# Reading a Nanobody's Interface on a Leucine-Rich Repeat Protein

## The tryptophan and its neighbors

A single tryptophan stands out in this binding site, a broad aromatic surface among histidines, small residues and acids. It belongs to the target, a leucine-rich repeat protein from *Paramoeba aestuarina*, and the binder is a nanobody that meets it mainly through its first and third loops (CDR1 and CDR3). All structures and outcomes here are computed by a prediction model; none has been measured.

Target sequence: MSQQTLMELFIKGMTNSGALTEIGDVDDFETWRGIQLNDSNDLVEIHWAYFDIGGSVALEWLPPTVESVALNNNFLIGSLDLSLLQSPLWHFDVSYNVFRGEIRLDRLPKSLRVLNVSKNKLDGSIDLEHLPAGLEALHLNGNSFEGIVCLNNLPEELVGLDLSENFFCGELDLTSLPPNIRHVHLYENSFSGVTDFSQLPPSLENFDISSTLVEGEATVKDDQDFTFPLAVTVNRN

Starting nanobody sequence: QVQLVESGGALVQPGGSLRLSCAASGFINLIKAIRWYRQAPGKEREWVAGMEVGTGKTSYEDSVKGRFTISRDDARNTVYLQMNSLKPEDTAVYYCNVEVYLPYWGQGTQVTVSS

Predicted starting complex, target first:
Amino acid sequence: MSQQTLMELFIKGMTNSGALTEIGDVDDFETWRGIQLNDSNDLVEIHWAYFDIGGSVALEWLPPTVESVALNNNFLIGSLDLSLLQSPLWHFDVSYNVFRGEIRLDRLPKSLRVLNVSKNKLDGSIDLEHLPAGLEALHLNGNSFEGIVCLNNLPEELVGLDLSENFFCGELDLTSLPPNIRHVHLYENSFSGVTDFSQLPPSLENFDISSTLVEGEATVKDDQDFTFPLAVTVNRN
Amino acid sequence: QVQLVESGGALVQPGGSLRLSCAASGFINLIKAIRWYRQAPGKEREWVAGMEVGTGKTSYEDSVKGRFTISRDDARNTVYLQMNSLKPEDTAVYYCNVEVYLPYWGQGTQVTVSS
């Protein structure tokens, strides 16, 4: 199947898709806005952020050569079947849309380094124990996710994790965070219980667990950007 | 990955003007926000100005409003900070910052306003 046919199927369910095609030739996807081809004429990037597009996207028709997809800040709807994502895709951003339903994170392509589904209407529970080994950034914030999460099997390459602004609950074990993690946002959730903050990795630059129900005690250096809820006693050195 | 190189820092007299540049390379078509920060000797790094790429909306820290202007030139993949009516308290190292999927920082450029 040609790349032109795949791209036509990929956008078939979209509304306002003229924002992508009208400046060029609708019958020649190489003229469409926001795409990049490599030297072999394979489609490698689709970047359609802020195009006022709506409707659905047919991930099953995403050309298998694509390495980066950004559809953020549109009005896209429907569900997300992330098992349809394939190598060599390393970056997938559908943040700030109106996607709904549950997602599965256990079938992501091994090539994936960045997943951003933040600021949608996604719900259900999330399994963080089977993420791709090379994942560097995971943004799930600003949805309606719920249930318990396990942070003990996060990928070693993870640098940024944002679970904030959801309905996650239960107790957290923060004693086995990845060694190179720099940013962890857990704020505005229903996490609870006495939490051990004594083993946060030295790589951590920004940590926020405010607006939760966790309790405990933390010692924070003056150069650490760490924020805690009222029930955590914070000692500053 | 994104690489940022600031330039344009200099020694100027009070009341003078400078334009700082930040040349970006790498995943430049994925940049969501562009910001300028500064760090004066003995102080914490502070935010100065920002731009949301998708909307073009700009914002400024109160002490620089009306004097500083953030802008960009997409054809050159370059971000600017135009600084007018400079004061000695504007003396600092100025840093370019971009948000892609993580924040990326430049090396900084020194601005000195002599009293």

Numbering runs sequentially along each chain. The tryptophan is target Trp90. In the starting design, binder Phe27, Leu30 and Tyr101 all pack against it. Leu30 also contacts target His47 and His91, while Asn29 hydrogen-bonds to target Glu45 and His47. Lys32 forms a salt bridge with target Asp93. In CDR3, Tyr101 also packs on target Val114, and its backbone hydrogen-bonds to target His139; Leu102 rests on Val159 and Pro103 on His183.

## Leu30 and Leu102, in the first and third loops

The first mutant carries tyrosine in place of Leu30 and lysine in place of Leu102. It is predicted to underperform the working design by a wide margin, so neither mutation is kept. Leu30 starts out against His47, Trp90 and His91, and Leu102 against Val159; the model places neither replacement with confidence. Lysine's charge probably suits Val159 poorly, but the paired test cannot say which mutation does the damage.

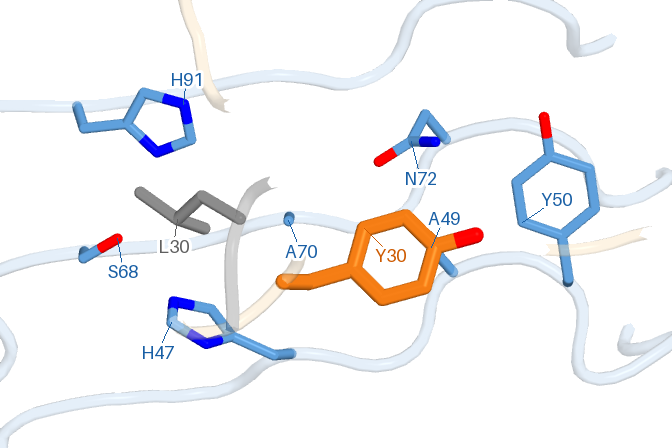
Close-up of tyrosine in place of Leu30, laid onto the earlier design's pose, with the old side chain gray, the new one orange, and target residues including His47, Ser68 and His91 blue. In every panel, a dashed line is a polar contact in that particular model; the description keeps to bonds found in a majority of the models.

## The second loop and Tyr101

The next mutant has isoleucine in place of Thr58, in CDR2. Benchmarked against the working design, it ranks higher for predicted binding, and the mutation is carried forward. Neither threonine nor isoleucine makes a steady contact with the target, so the contacts leave the gain unexplained.

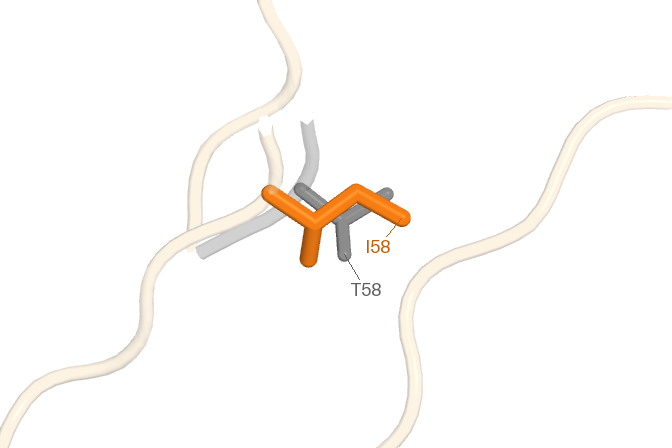
Close-up of isoleucine in place of Thr58, with no target residue close enough to be drawn.

Now comes tryptophan in place of Tyr101, in CDR3. Of the two, the working design is by far the better predicted binder, and Tyr101 stays. The tyrosine packs on Trp90 and Val114 while its backbone bonds to His139; the tryptophan has no reliable placement. A plausible reason is size: the larger ring system may not fit unless something else changes.

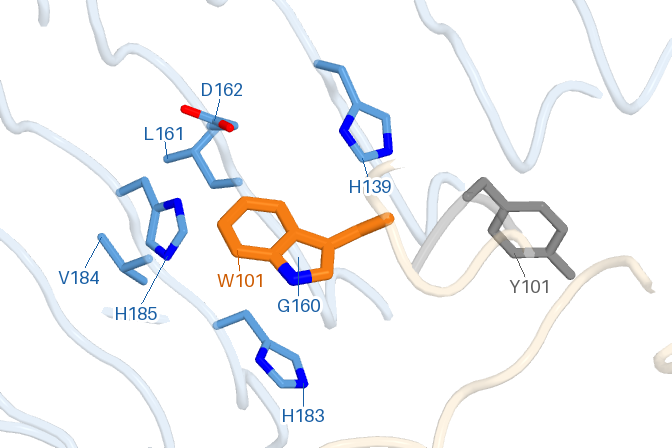
Close-up of tryptophan in place of Tyr101, with target residues including His139, Gly160 and His183 drawn.

Back in CDR2, a mutant puts methionine in place of Thr55. The model estimates that this diminishes binding, and the threonine remains. Thr55 only grazes target Tyr50, and methionine loses even that. So slight a loss explains the result only in part.

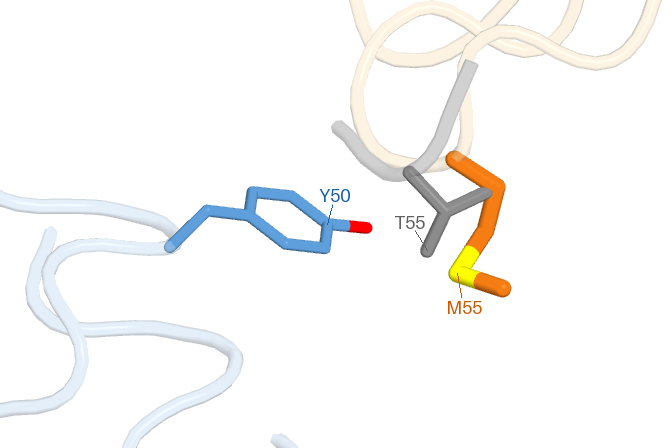
Close-up of methionine in place of Thr55, with target Tyr50 drawn.

The same position then receives glutamate in place of Thr55. With this mutation, binding to the target is expected to weaken, and the working design is unchanged. Yet glutamate packs on Tyr50 more firmly than threonine does. Perhaps its negative charge is the cost, since it gains no oppositely charged partner on the target.

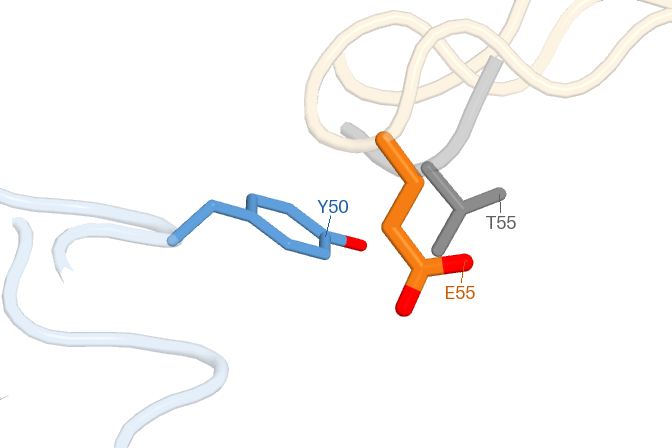
Close-up of glutamate in place of Thr55, with target Tyr50 drawn.

A double mutant combines methionine in place of Thr55 with tryptophan in place of Tyr101. It is predicted to bind far less well than the working design, and both mutations are dropped. The model is unsure where either new side chain sits, so Thr55's light touch on Tyr50 and Tyr101's contacts with Trp90, Val114 and His139 are no longer dependable. Tryptophan alone fares just as badly in its own test, which makes it a likely contributor, though this pair does not separate the two effects.

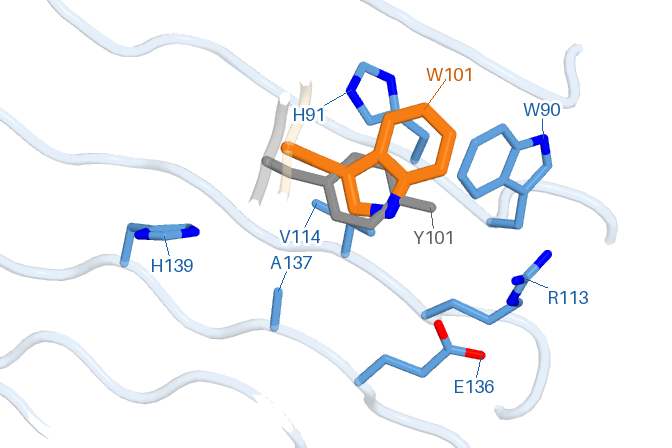
Close-up of tryptophan in place of Tyr101 from the double mutant, laid onto the earlier design's pose, with target residues including Trp90, Val114 and His139 drawn.

## Val100 and Thr55, at the edges of the contact

Next to Tyr101, a mutant has leucine in place of Val100. Against the working design, it ranks higher for predicted binding, and leucine joins the working design. Neither side chain has a steady target contact. Leucine is slightly larger and just as nonpolar, but nothing at the interface accounts for the improvement.

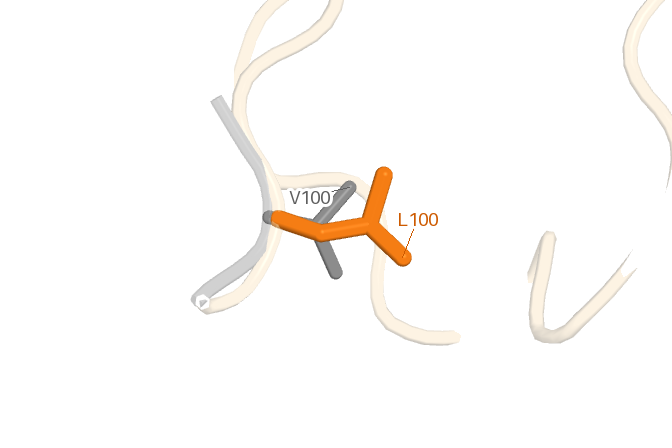
Close-up of leucine in place of Val100, with no target residue close enough to be drawn.

Methionine in place of Thr55 is now tested again, this time alongside Leu100. Between the working design and this mutant, neither is the better predicted binder, so Thr55 stays. Here methionine does pack on Tyr50, where threonine barely reaches it. The added contact brings no predicted benefit, which suggests that Tyr50 offers little to gain from this position.

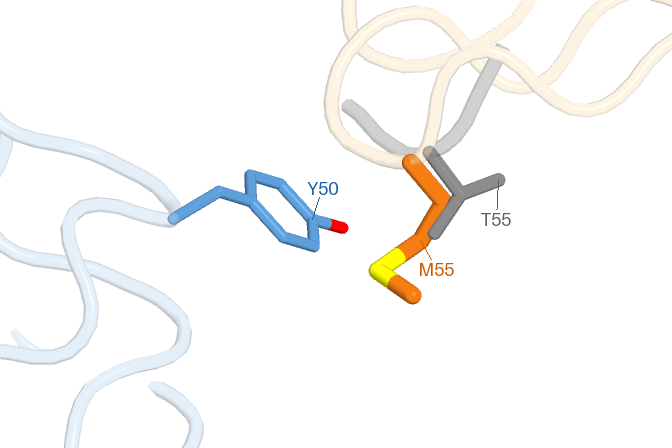
Close-up of methionine in place of Thr55, retested with Leu100 present, with target Tyr50 drawn.

## Leu30 and Tyr101, around Trp90

The next mutant has valine in place of Leu30. The model estimates that this sharply diminishes binding, and the leucine is retained. Leucine spans His47, Trp90 and His91; valine is left without a trustworthy position. Valine is also nonpolar but shorter, so it probably cannot fill the same space.

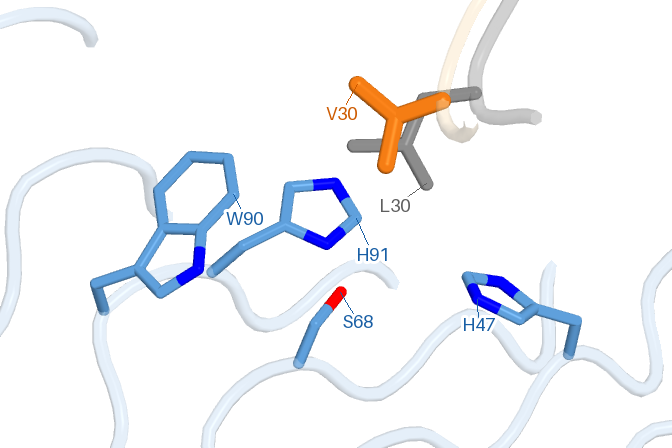
Close-up of valine in place of Leu30, with target His47, Ser68, Trp90 and His91 drawn.

Another double mutant has tyrosine in place of Leu30 and tryptophan in place of Tyr101. With both introduced, binding is expected to weaken greatly, and neither is kept. The original residues share Trp90, with Leu30 also on His47 and His91, and Tyr101 on Val114 and, through its backbone, His139. Neither replacement is confidently placed. Two bulkier side chains may crowd this region, but the test does not apportion the loss.

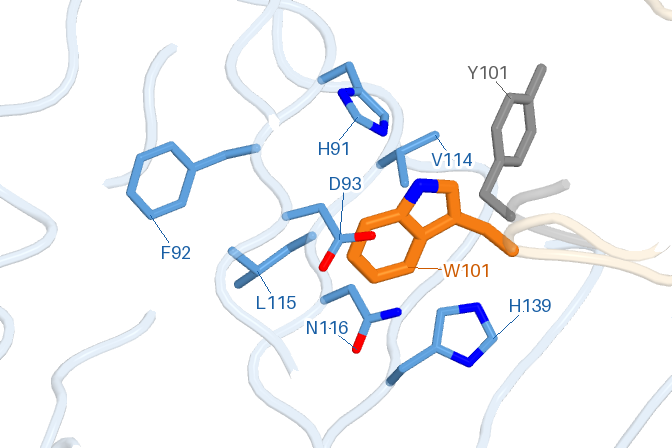
Close-up of tryptophan in place of Tyr101 from the double mutant, laid onto the earlier design's pose, with target residues including His91, Val114 and His139 drawn.

## Gly54, in the second loop

This mutant has serine in place of Gly54. It is predicted to fall far short of the working design, and the glycine stays. On paper, its contacts look richer: serine packs on Tyr50, which glycine hardly meets, and binder Tyr101 gains a hydrogen bond to target Glu136. The contacts therefore do not explain the loss.

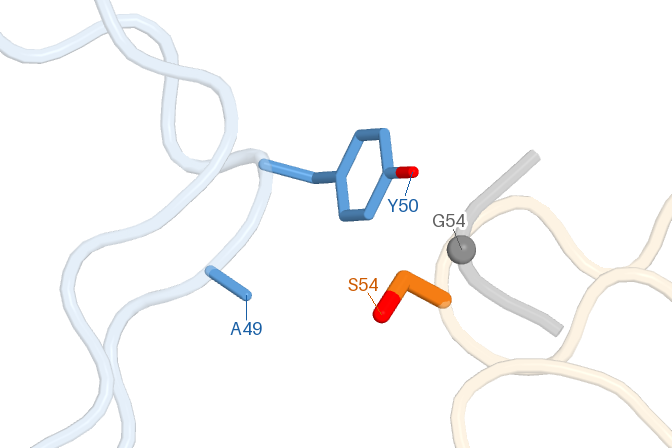
Close-up of serine in place of Gly54, with target Ala49 and Tyr50 drawn.

## Position 27 and Tyr101, facing Trp90

The next mutant pairs tyrosine in place of Phe27 with tryptophan in place of Tyr101. Benchmarked against the working design, it ranks higher for predicted binding, and both mutations are carried forward. Tyr27 keeps the packing on Trp90. Trp101 keeps Trp90, Val114 and the backbone bond to His139, and adds packing on Ala137. The larger aromatic surface probably helps, but tyrosine at 27 is never tested alone, so the credit belongs to the pair.

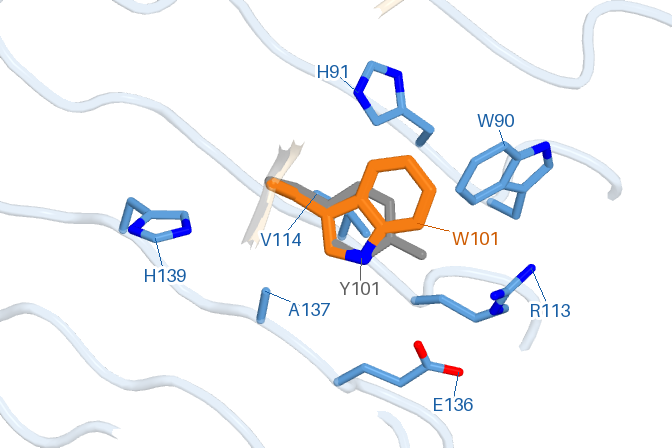
Close-up of tryptophan in place of Tyr101 from the double mutant, with target residues including Trp90, Val114, Ala137 and His139 drawn.

## Asn29 and position 27, in the first loop

A further mutant has arginine in place of Asn29. Of this mutant and the working design, neither is the better predicted binder, and the asparagine stays. Asparagine hydrogen-bonds to Glu45 and His47; arginine instead forms a salt bridge with Glu45 and packs on Gln36. The new charge pairing plausibly offsets the lost contact with His47.

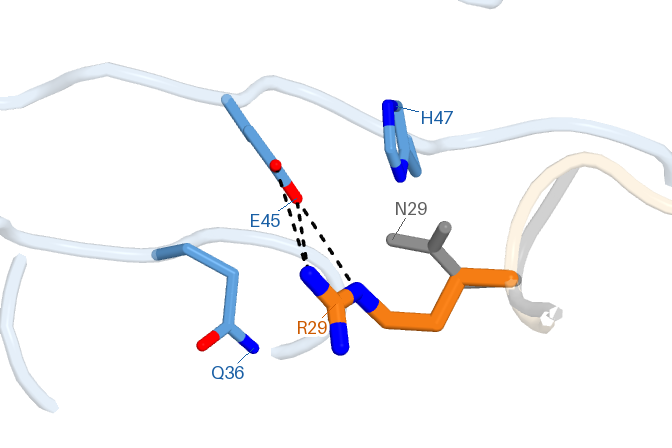
Close-up of arginine in place of Asn29, with target Gln36, Glu45 and His47 drawn.

The position facing Trp90 is then tested with arginine in place of Tyr27. The model estimates that this greatly diminishes binding, and the tyrosine remains. Tyr27 packs on Trp90, whereas arginine has no dependable pose. Arginine is charged and lacks an aromatic ring, which likely makes it a poor substitute here.

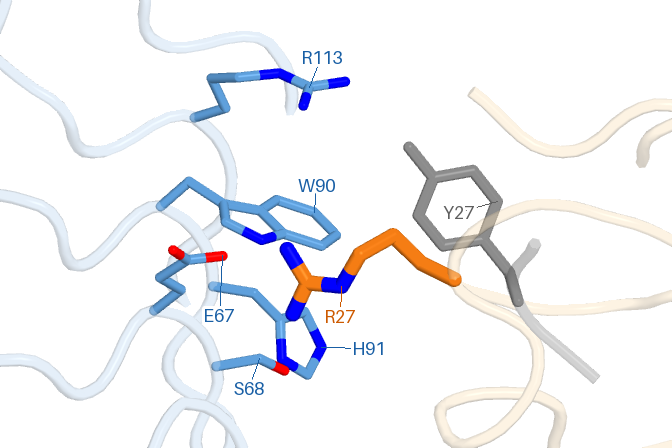
Close-up of arginine in place of Tyr27, laid onto the earlier design's pose, with target residues including Ser68, Trp90 and His91 drawn.

## The final design

The overall best is the working design with Tyr27, Ile58, Leu100 and Trp101. It is predicted to bind far better than the start, with moderate confidence in its modelled interface.

Final nanobody sequence: QVQLVESGGALVQPGGSLRLSCAASGYINLIKAIRWYRQAPGKEREWVAGMEVGTGKISYEDSVKGRFTISRDDARNTVYLQMNSLKPEDTAVYYCNVELWLPYWGQGTQVTVSS

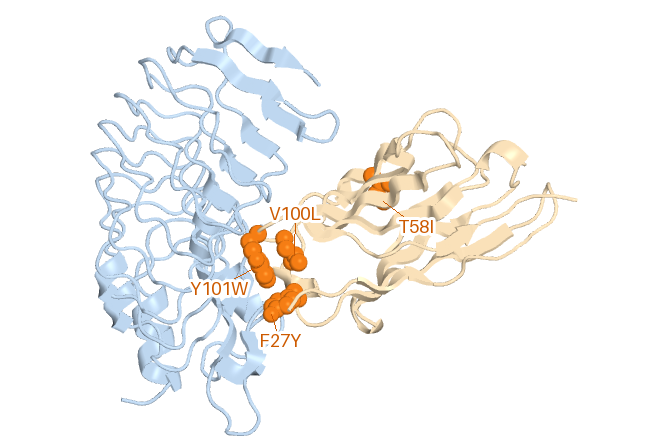
The whole final complex, with the target pale blue, the binder pale orange, and the side chains that differ from the start shown as orange spheres.

## What this target wants from a binder

The predictions favor an aromatic residue at position 27, against Trp90: phenylalanine and tyrosine both pack there, while arginine fares badly. Position 30 favors leucine, since valine alone is much worse and both mutants containing tyrosine fail, though each of those carries a second mutation. Position 101 favors a large aromatic, but with a condition: tryptophan is predicted to help only when tyrosine at 27 accompanies it, and to hurt in every other setting tried.

Position 29 needs a polar partner for Glu45, and asparagine and arginine serve about equally. Lys32, paired with Asp93, and Pro103, on His183, are never varied; keeping them is prudent, not proven. Leu102 suits its nonpolar neighbors Ala137 and Val159, but lysine is tried there only in a pair.

In the second loop, extra contact with Tyr50 is a poor guide: serine at 54 and glutamate at 55 both gain it and are predicted to bind less well, while methionine at 55 at best breaks even. Isoleucine at 58 and leucine at 100 are favored without touching the target, a reminder that contacts alone do not explain every prediction.